# An antibody Fv against a DUF3024 domain

The surface this binder covers is an exposed loop together with the neighbouring strands and helical residues, a mixture of hydrophobic and charged side chains. It belongs to a DUF3024 domain-containing protein from Alphaproteobacteria.

Target sequence: MYDLRMLYDETVARIEAFDDANGGGVGSYKNKGSCHLYLLETEAPIARLKPTGNGDEVRLGYWSHRRKWEDIDDMGGVVMPLDDALEFIANEAIFWTWT

Starting antibody Fv: VH: QVQLQESGPGLVKPSETLSLTCAVSGYPSLKGVVFGWIRQPPGKGLEWIGSILANGNTNYNPSLKSRVTISVDTSKNQFSLKLSSVTAADTAVYYCAGGLIFKPGSLNWGQGTLVTVSS VL: QSVLTQPPSVSAAPGQKVTISCSGSSSNVNLAGVSWYQQLPGTAPKKLIYDVKYRPSGIPDRFSGSKSGTSATLGITGLQTGDEADYYCGTLDSNKNLVFGGGTKLEIK

This is the structural model for those sequences.
């Protein structure tokens, strides 16, 4: 019996499109409703994108020195639309600490 | 040394717009900082108003969102608060604050400014 | 009424210790990443503890934090008269809005 449904996730597809446009090398996976970005070559963690439920808005998380995903908590944290979040991650050195 | 300093009128009439500016210094770059506003009515607790990043992205307290605008001017190292249609309930000490995104213990507060809403 | 509940006040003598509790008043608050703030009379708040138990640079180790279940605790040992202040817990709610407790006044007697 075939499952003919293509498992499409718009968020993952948009992340892949952004990565392809920016030289590639970033993978993503979903866990408990969040998208986790990692470097394909080394599997180093980059960022976590947690949907807020408001449109395509995501809350950013990072991989901490405690070896776990953590939210940014000051001032309600860092929240923005998905494409803005991807651009922010690409340009902020903190997200590339483990790479 | 990071410093944040609020400025603006200390008296605002009901139904008008409360407008404050925060001058920021001491960060090597504004890009890695989350900025925000918190208020405290006299004798009461703290209430988060909202936040902004240097790229202009904002996050607002839902209870205030319909009346709040936070803006940033990176060329002047300033960010601002506008709160429209004020009432006496908006009388409070208003604080600006900033924290490094990658350093959770780095939150710095301004000294605060009292804004009174009165006829 | 705050979504985070703190006792309105606590008191102790110099040199003693106190604890200040912070508990969620609804299922929307889990206290993950809870922070503690000290507000001395007439001043802005200052972060004492972040992410449950970590101290920012410059905060002495007589300030401590812990969490158990749905309750977080600030501990202060070796109390000094300069510790007389209001203390607030703060955390993100389930919608990731920053919420604060109602505050606890510490009196040094």
């Amino acid at each position: 019996m075939y499952d003919l449904r293509m498992l499409y996730d718009e968020t993952v597809a948009r992340i892949e499109a952004f990565d392809d446009a920016n030289g590639g090398g970033v993978g993503s996976y979903k866990n408990k409703g969040s998208c986790h970005l990692y470097l394909l070559e080394t599997e180093a963690p980059i960022a976590r994108l947690k949907p807020t439920g408001n449109g395509d808005e995501v809350r950013l998380g990072y991989w901490s020195h405690r070896r776990k995903w953590e939210d940014i908590d000051d001032m309600g944290g860092v929240v923005m639309p998905l494409d803005d979040a991807l651009e922010f991650i690409a340009n902020e050195a903190i997200f590339w600490t483990w790479t | 040394q990071v410093q944040l300093q609020e400025s603006g009128p200390g008296l605002v009439k009901p139904s008008e717009t409360l407008s404050l500016t925060c001058a920021v210094s001491g960060y090597p770059s504004l890009k890695g900082v989350v900025f925000g506003w918190i208020r405290q009515p006299p004798g009461k607790g703290l209430e988060w108003i909202g936040s902004i990043l240097a790229n202009g992205n904002t996050n607002y307290n839902p209870s205030l969102k319909s009346r709040v605008t936070i803006s940033v001017d990176t060329s002047k190292n300033q960010f601002s608060l506008k709160l429209s249609s004020v009432t006496a309930a908006d009388t409070a000490v208003y604080y600006c604050a900033g924290g490094l995104i990658f350093k959770p213990g780095s939150l710095n507060w301004g000294q605060g400014t009292l804004v009174t809403v009165s006829s | 009424q705050s979504v985070l509940t703190q006792p309105p006040s606590v008191s102790a003598a110099p040199g003693q210790k106190v604890t200040i509790s912070c508990s969620g008043s609804s299922s929307n608050v889990n206290l993950a990443g809870v922070s503690w703030y000290q507000q001395l009379p007439g001043t802005a708040p200052k972060k004492l503890i972040y992410d449950v138990k970590y101290r920012p640079s410059g905060i002495p180790d007589r300030f401590s934090g812990s969490k158990s279940g749905t309750s977080a605790t600030l501990g202060i040992t070796g109390l000094q008269t300069g510790d007389e202040a209001d203390y607030y817990c703060g955390t993100l709610d389930s919608n990731k809005n920053l919420v604060f407790g109602g505050g606890t006044k510490l009196e040094i007697k």

All structures and changes in binding described here are computed, and none is measured. Binder residues are marked HC (heavy chain) or LC (light chain) and are numbered sequentially along each chain, without an antibody numbering scheme. Each variant is made from, and compared with, the parent sequence, meaning the best design up to that point.

## Around the target's M75 loop

The first variant is HC F35L/S51D. HC F35 in CDR-H1 has no steady target contact, while HC S51 in CDR-H2 rests against target M75 and hydrogen-bonds to its backbone. True or false: this variant is predicted to outperform the parent sequence.

False, it is predicted to underperform badly, and no reliable binding pose emerges. Aspartate may be costly to bury beside methionine, and the phenylalanine may support the antibody's fold, but the two effects cannot be separated.

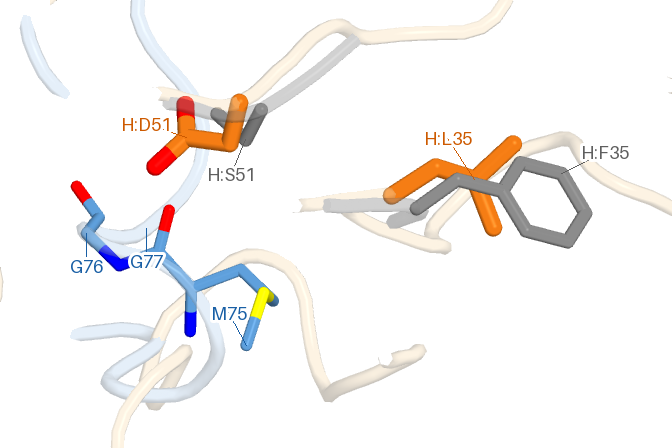
HC F35L/S51D is shown in the parent's pose near target M75, G76 and G77, with old side chains gray, new ones orange and target residues blue. Dashes in these pictures mark polar contacts in a single prediction; a bond that most other predictions lack is treated as absent in the text.

HC V34 in CDR-H1 lies against target D74 and M75, and LC K53 in CDR-L2 makes no consistent contact. Does HC V34T/LC K53S make this a better binder in the prediction?

No, a far worse one, with no dependable placement on the target. Threonine has valine's shape but brings a hydroxyl toward the methionine, a possible cause, although the LC replacement may contribute.

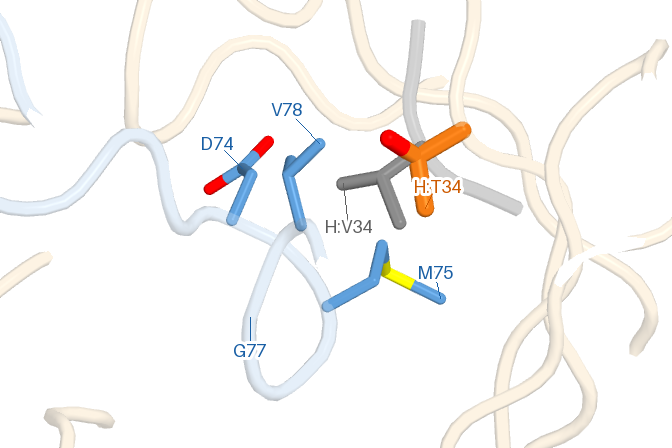
HC V34T is shown with target D74, M75, G77 and V78.

## The heavy chain loops and the hydrophobic patch

HC K31 in CDR-H1 only grazes target E92, whereas HC I101 in CDR-H3 contacts target I72 and V78. Is predicted binding enhanced by HC K31Q/I101T?

No, it is greatly diminished, and the complex becomes uncertain. A smaller, polar threonine probably covers these hydrophobic residues poorly. Losing a positive charge near the acidic target E92 could also matter.

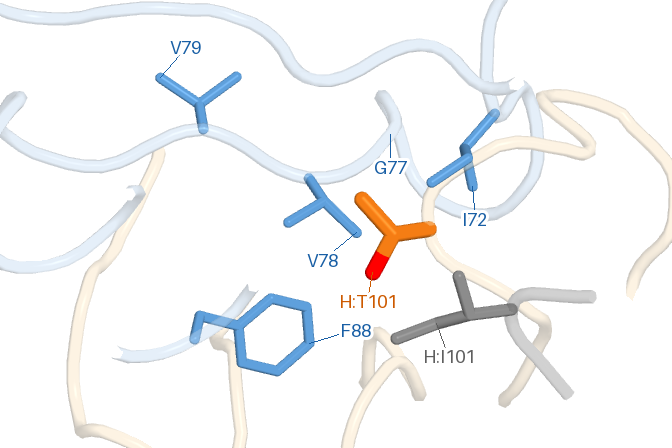
HC I101T is shown in the parent's pose with target I72, V78 and F88.

HC G36 in CDR-H1 brushes target M75, and HC F102 in CDR-H3 sits against target I94. True or false: HC G36T/F102K is expected to bind better than the parent sequence.

False, it is expected to bind far worse, and no convincing pose is found. Threonine may crowd the space around target M75, lysine may be a poor partner for target I94, or both.

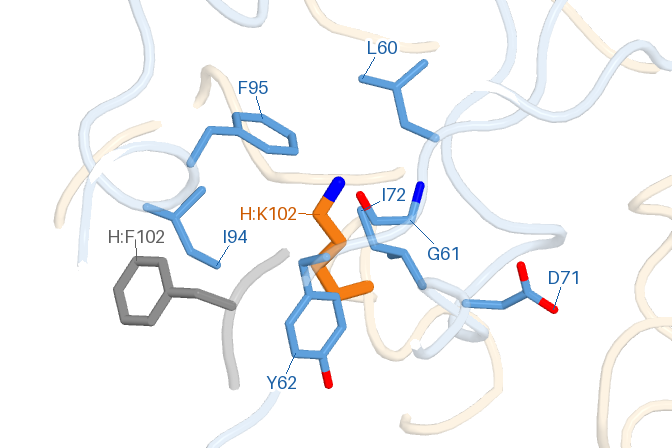
HC F102K is shown in the parent's pose with target Y62, I72, I94 and F95.

HC L53 in CDR-H2 covers target V78 and F88, while LC P56 in CDR-L2 has no steady contact. Does HC L53I/LC P56A give a better predicted binder?

Yes, it does, and this variant becomes the parent sequence. HC I53 keeps both partners and also reaches target M80. LC A56 remains out of contact, and LC Y54 loses its hydrogen bond to target R66. Isoleucine's branching may fit the hydrophobic strand better, though neither replacement is tested alone.

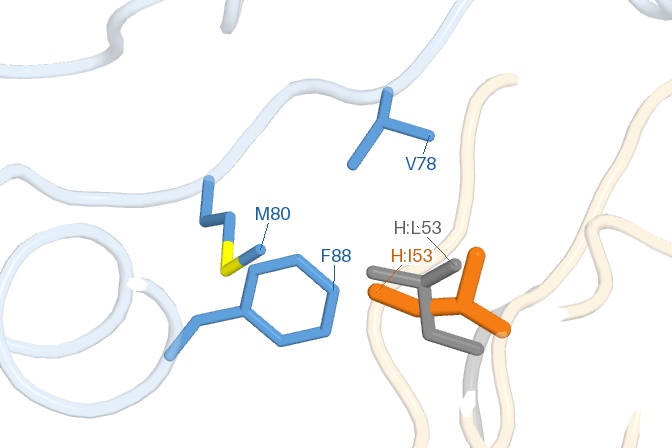
HC L53I is shown with target V78, M80 and F88.

In this parent, HC I101 touches target I72, V78 and F88, and LC L92 in CDR-L3 lies on target G76. Is binding computed to be enhanced by HC I101K/LC L92A?

No, it is sharply diminished, with no trustworthy pose. Lysine would put a charge into a hydrophobic patch, and alanine would leave less surface against the target loop. Either could account for the loss.

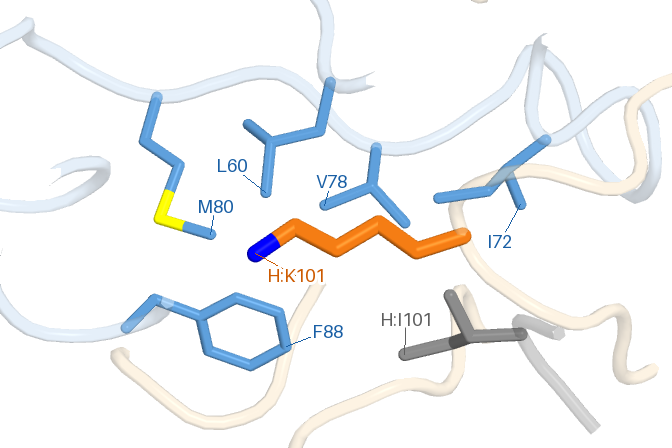
HC I101K is shown in the parent's pose with target I72, V78, M80 and F88.

## The light chain edge

LC A32 in CDR-L1 makes no sustained contact with the target. True or false: LC A32P is predicted to outperform the parent sequence.

False, the two are predicted to roughly tie, so the parent stays. The proline is also out of contact, and the loop apparently tolerates it. HC I53 slips off target M80, which suggests that this contact is not essential.

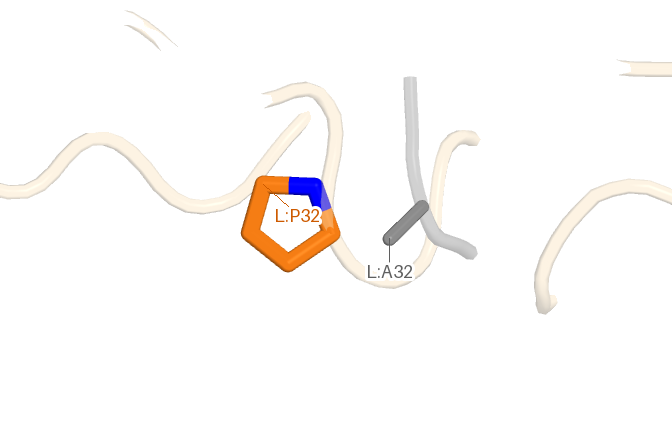
LC A32P is shown, with no target residue close enough to draw.

The framework residue LC Y50 lightly touches target R66 and D73. Does LC Y50L make a better binder in the model?

No, a much worse one, which has no well-defined pose. Such light contacts hardly explain so large a loss. The tyrosine may shape this polar edge or support nearby antibody loops in a way leucine cannot.

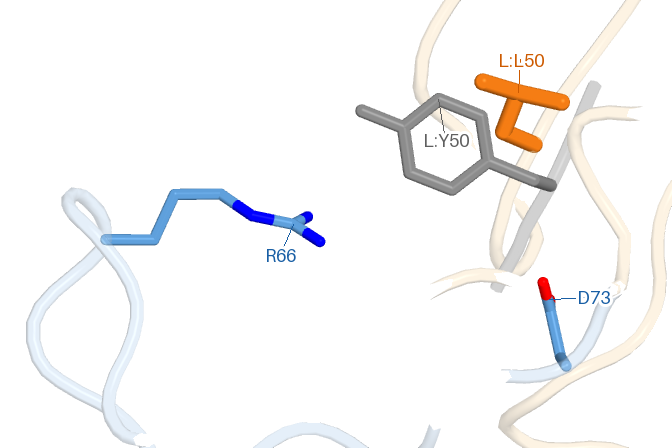
LC Y50L is shown in the parent's pose with target R66 and D73.

## CDR-H3 and the first loop of each chain

HC I101 still rests on target I72, V78 and F88. Is predicted binding enhanced by HC I101L?

Yes, enhanced, and the leucine is carried forward. Of those partners it keeps only target I72, and HC I53 loses target M80. Elsewhere, HC F102 gains contact with target I72, HC N57 hydrogen-bonds to the backbone of target V79, and LC Y50 hydrogen-bonds to target R66. The benefit may come from the whole interface settling differently around a side chain that is still hydrophobic.

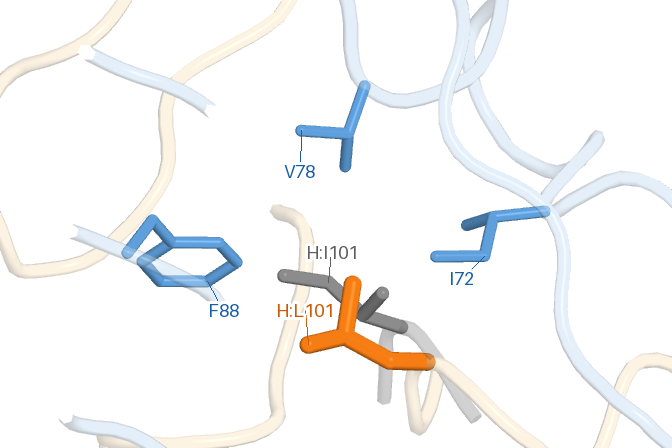
HC I101L is shown with target I72, V78 and F88.

Neither HC L100 in CDR-H3 nor LC L31 in CDR-L1 holds a steady target contact. True or false: HC L100P/LC L31I is expected to beat the parent sequence.

True, it is expected to bind better, and both replacements are kept. Neither new residue makes a steady contact either. However, the backbone of HC G32 now hydrogen-bonds to target E92 and LC L92 meets target D73, while LC K47 loses a salt bridge to that aspartate. Proline might stiffen CDR-H3 in a useful shape, but its share of the gain is unknown.

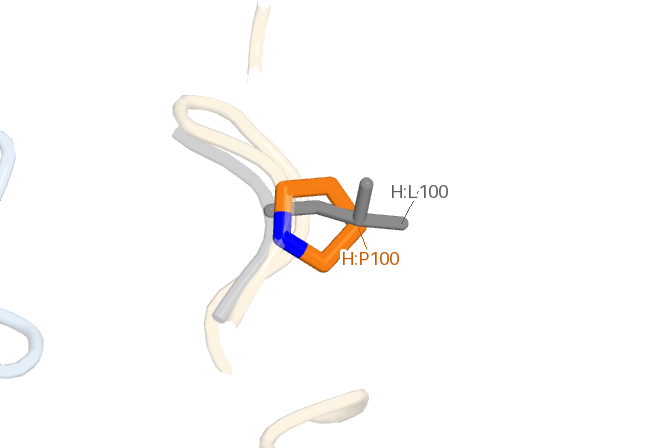
HC L100P is shown, with no target residue close enough to draw.

HC P28 in CDR-H1 has no regular partner on the target. Does HC P28S make this a better predicted binder?

No, it is about the same and is not adopted. Serine finds no partner either, and the loop seems not to need proline's rigidity here.

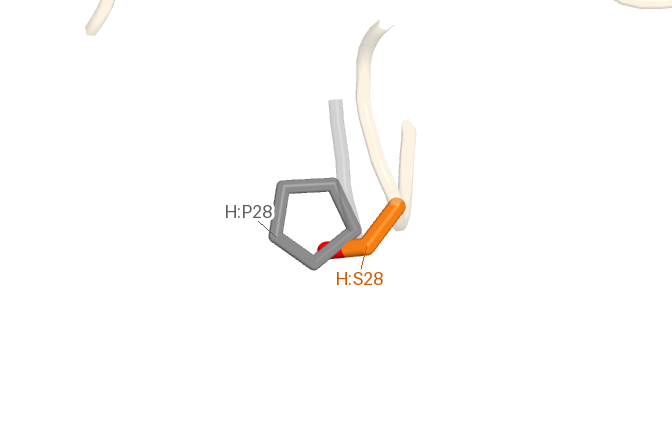
HC P28S is shown, with no target residue near enough to appear.

LC A32 remains out of contact in the updated parent, now beside LC I31. Is modelled binding enhanced by LC A32P in this setting?

No, it is essentially unaltered, and alanine stays. Proline again makes no steady contact, consistent with a position that has little influence on the interface.

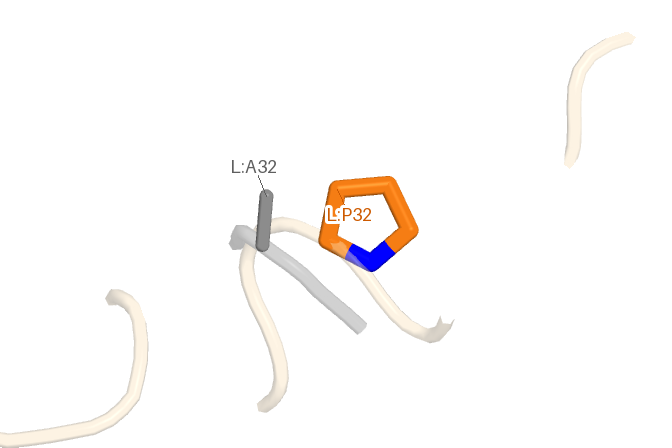
LC A32P is shown, with no target residue in range.

## The heavy chain across the patch and loop

HC I53 lies against target V78 and F88. True or false: HC I53S is predicted to outperform the parent sequence.

False, it is predicted to fall far short, with no credible pose. This replacement comes alone, so the loss belongs to this position. Leucine and isoleucine both cover the hydrophobic pair, whereas serine is probably too small and polar to do so.

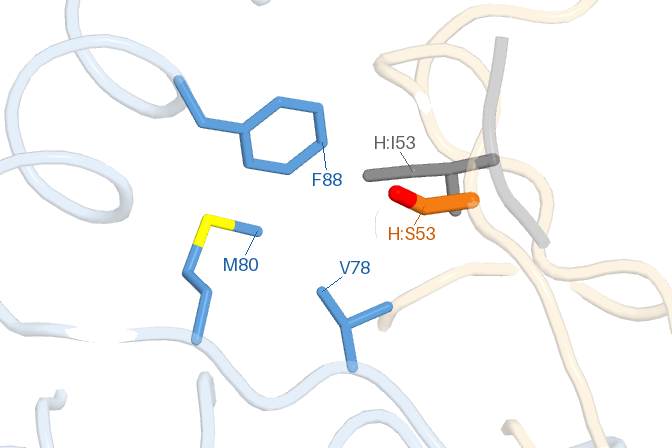
HC I53S is shown in the parent's pose with target V78, M80 and F88.

HC L101 contacts only target I72. Does HC L101F make a better binder by prediction?

Yes, it does, and it becomes the parent sequence. The ring spans target I72, V78, F88, E92 and I94. HC N55 also comes against target F88, although HC V34 loses target D74. A broad aromatic side chain appears to fill this mostly hydrophobic patch more completely than leucine, bridging the target's loop, strand and helical residues.

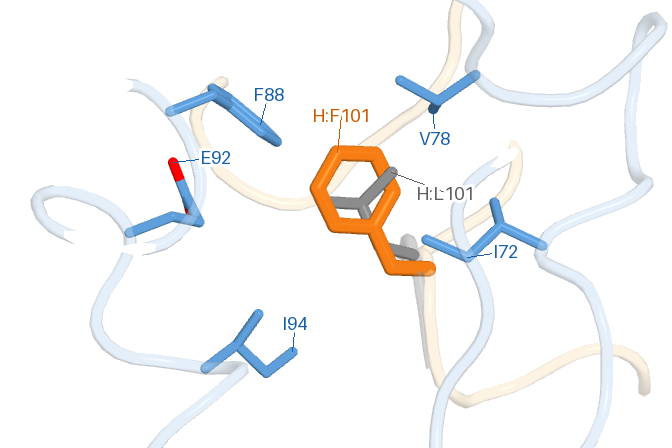
HC L101F is shown with target I72, V78, F88, E92 and I94.

HC F35 makes just a glancing contact with target M75 in this parent. Is predicted binding enhanced by HC F35P?

No, it is severely diminished, and the binder cannot be placed with confidence. Both variants that remove this phenylalanine fare badly despite its minimal contact, which suggests a structural role. Proline may additionally distort the backbone beside target M75.

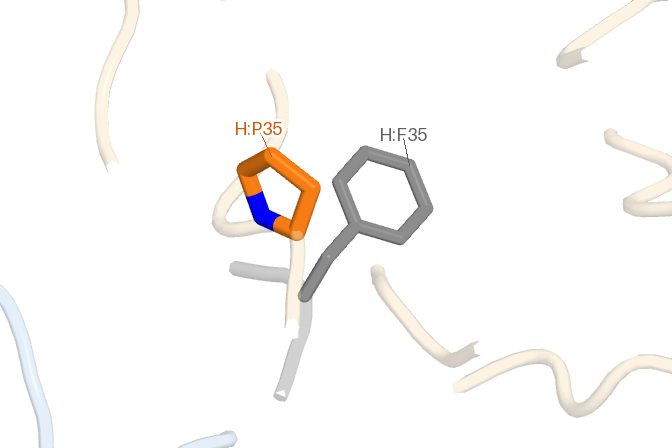
HC F35P is shown, with no target residue close enough to draw.

HC G99 in CDR-H3 just skims target D74. True or false: HC G99F is expected to bind better than the parent sequence.

False, it is expected to bind far worse. The new ring contacts target I72, D74 and M75, HC V34 gains target M75, and LC Y37 hydrogen-bonds to target D74. But HC S51 no longer nestles against target M75, and HC F101 loses target F88 and E92. The added bulk seems to displace better interactions, so new contacts need not mean a better fit.

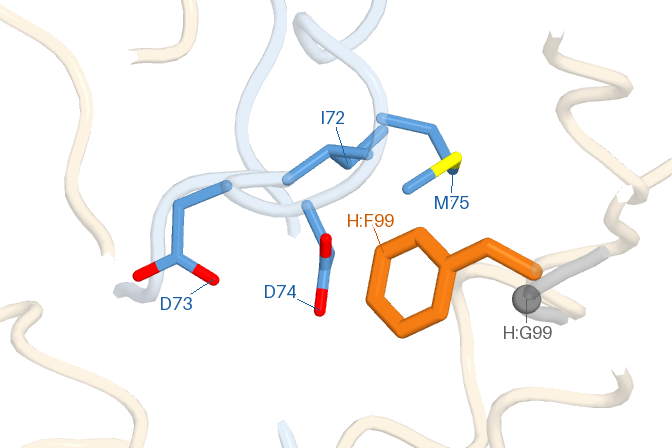
HC G99F is shown with target I72, D73, D74 and M75.

HC P104 in CDR-H3 sits at the fringe of target Y62 and D74. Does HC P104G make a better predicted binder?

No, a worse one. Glycine has no steady contact. New hydrogen bonds join HC K31 to the backbone of target N91, and the backbone of HC K103 to target Y62. HC S51 shifts its backbone partner from target M75 to G77, HC N55 loses target F88, and HC F101 loses target V78. A more flexible CDR-H3 may hold the interface less precisely.

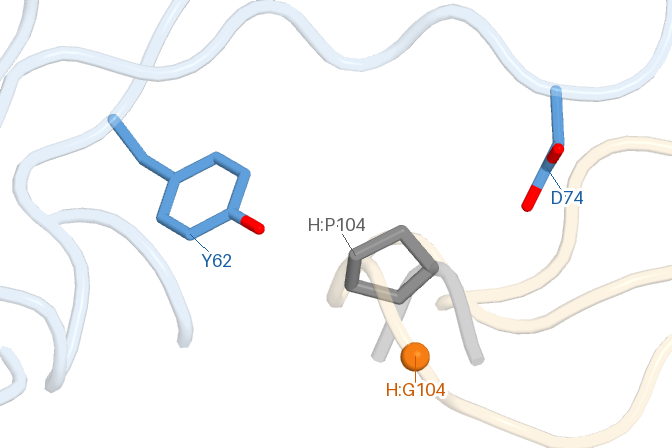
HC P104G is shown with target Y62 and D74.

HC F101 spans target I72, V78, F88, E92 and I94, while LC Y54 in CDR-L2 leans on target R66. Is computed binding enhanced by HC F101K/LC Y54R?

No, it is drastically diminished, and no reliable pose remains. Lysine would bring charge into the hydrophobic patch, and arginine would face another arginine. Both are plausible causes.

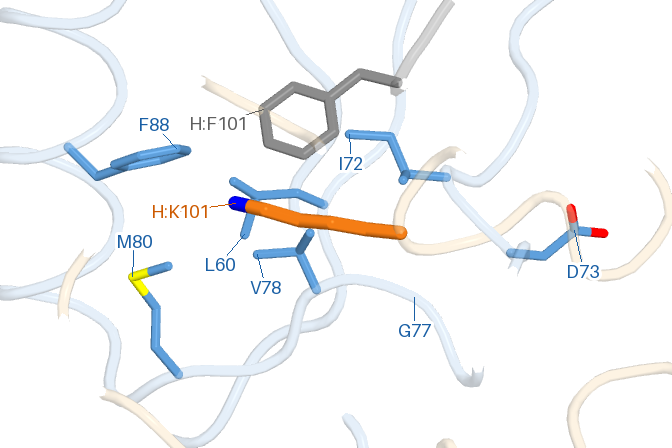
HC F101K is shown in the parent's pose with target I72, V78, M80 and F88.

## What this target wants

The best design overall is the HC L101F variant, which carries HC L53I/L100P/I101F and LC L31I/P56A relative to the start. It is predicted to bind far better than the starting Fv, with a confidently modelled interface.

Its sequence: VH: QVQLQESGPGLVKPSETLSLTCAVSGYPSLKGVVFGWIRQPPGKGLEWIGSIIANGNTNYNPSLKSRVTISVDTSKNQFSLKLSSVTAADTAVYYCAGGPFFKPGSLNWGQGTLVTVSS VL: QSVLTQPPSVSAAPGQKVTISCSGSSSNVNIAGVSWYQQLPGTAPKKLIYDVKYRASGIPDRFSGSKSGTSATLGITGLQTGDEADYYCGTLDSNKNLVFGGGTKLEIK

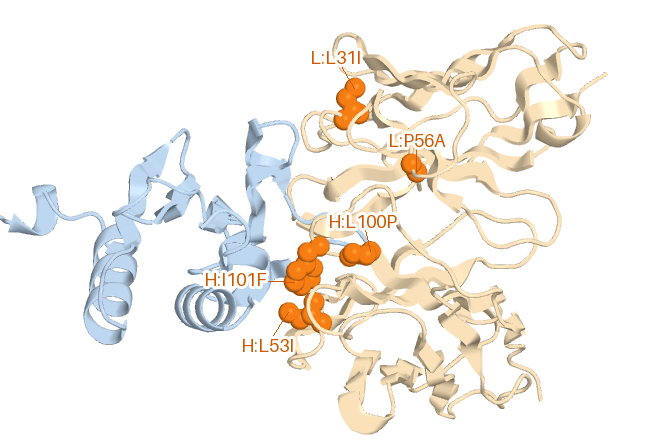
The whole final complex is shown with the target pale blue, the binder pale orange and side chains that differ from the start as orange spheres.

The predictions favor hydrophobic cover for the patch around target I72, V78, F88 and I94. At HC 101, phenylalanine does better than leucine, and leucine better than isoleucine. HC 53 suits a branched aliphatic side chain, and HC F102 extends the cover to target Y62 and F95. Every variant with a polar or charged residue at one of these positions fares badly, though only HC I53S isolates the effect.

They also favor a snug, uncharged pocket for target M75, lined by HC I38, W48, S51, A97 and L107 and LC L98, with HC W48 and S51 hydrogen-bonding to its backbone. At the polar edge, the best design pairs LC K47 with target D74 and LC D51 with target R66 and K68, while LC Y54 rests on target R66.

The changes to avoid, by these predictions, include added bulk at HC G99 and replacement of HC F35, HC P104 or LC Y50, all of which matter more than their faint contacts suggest.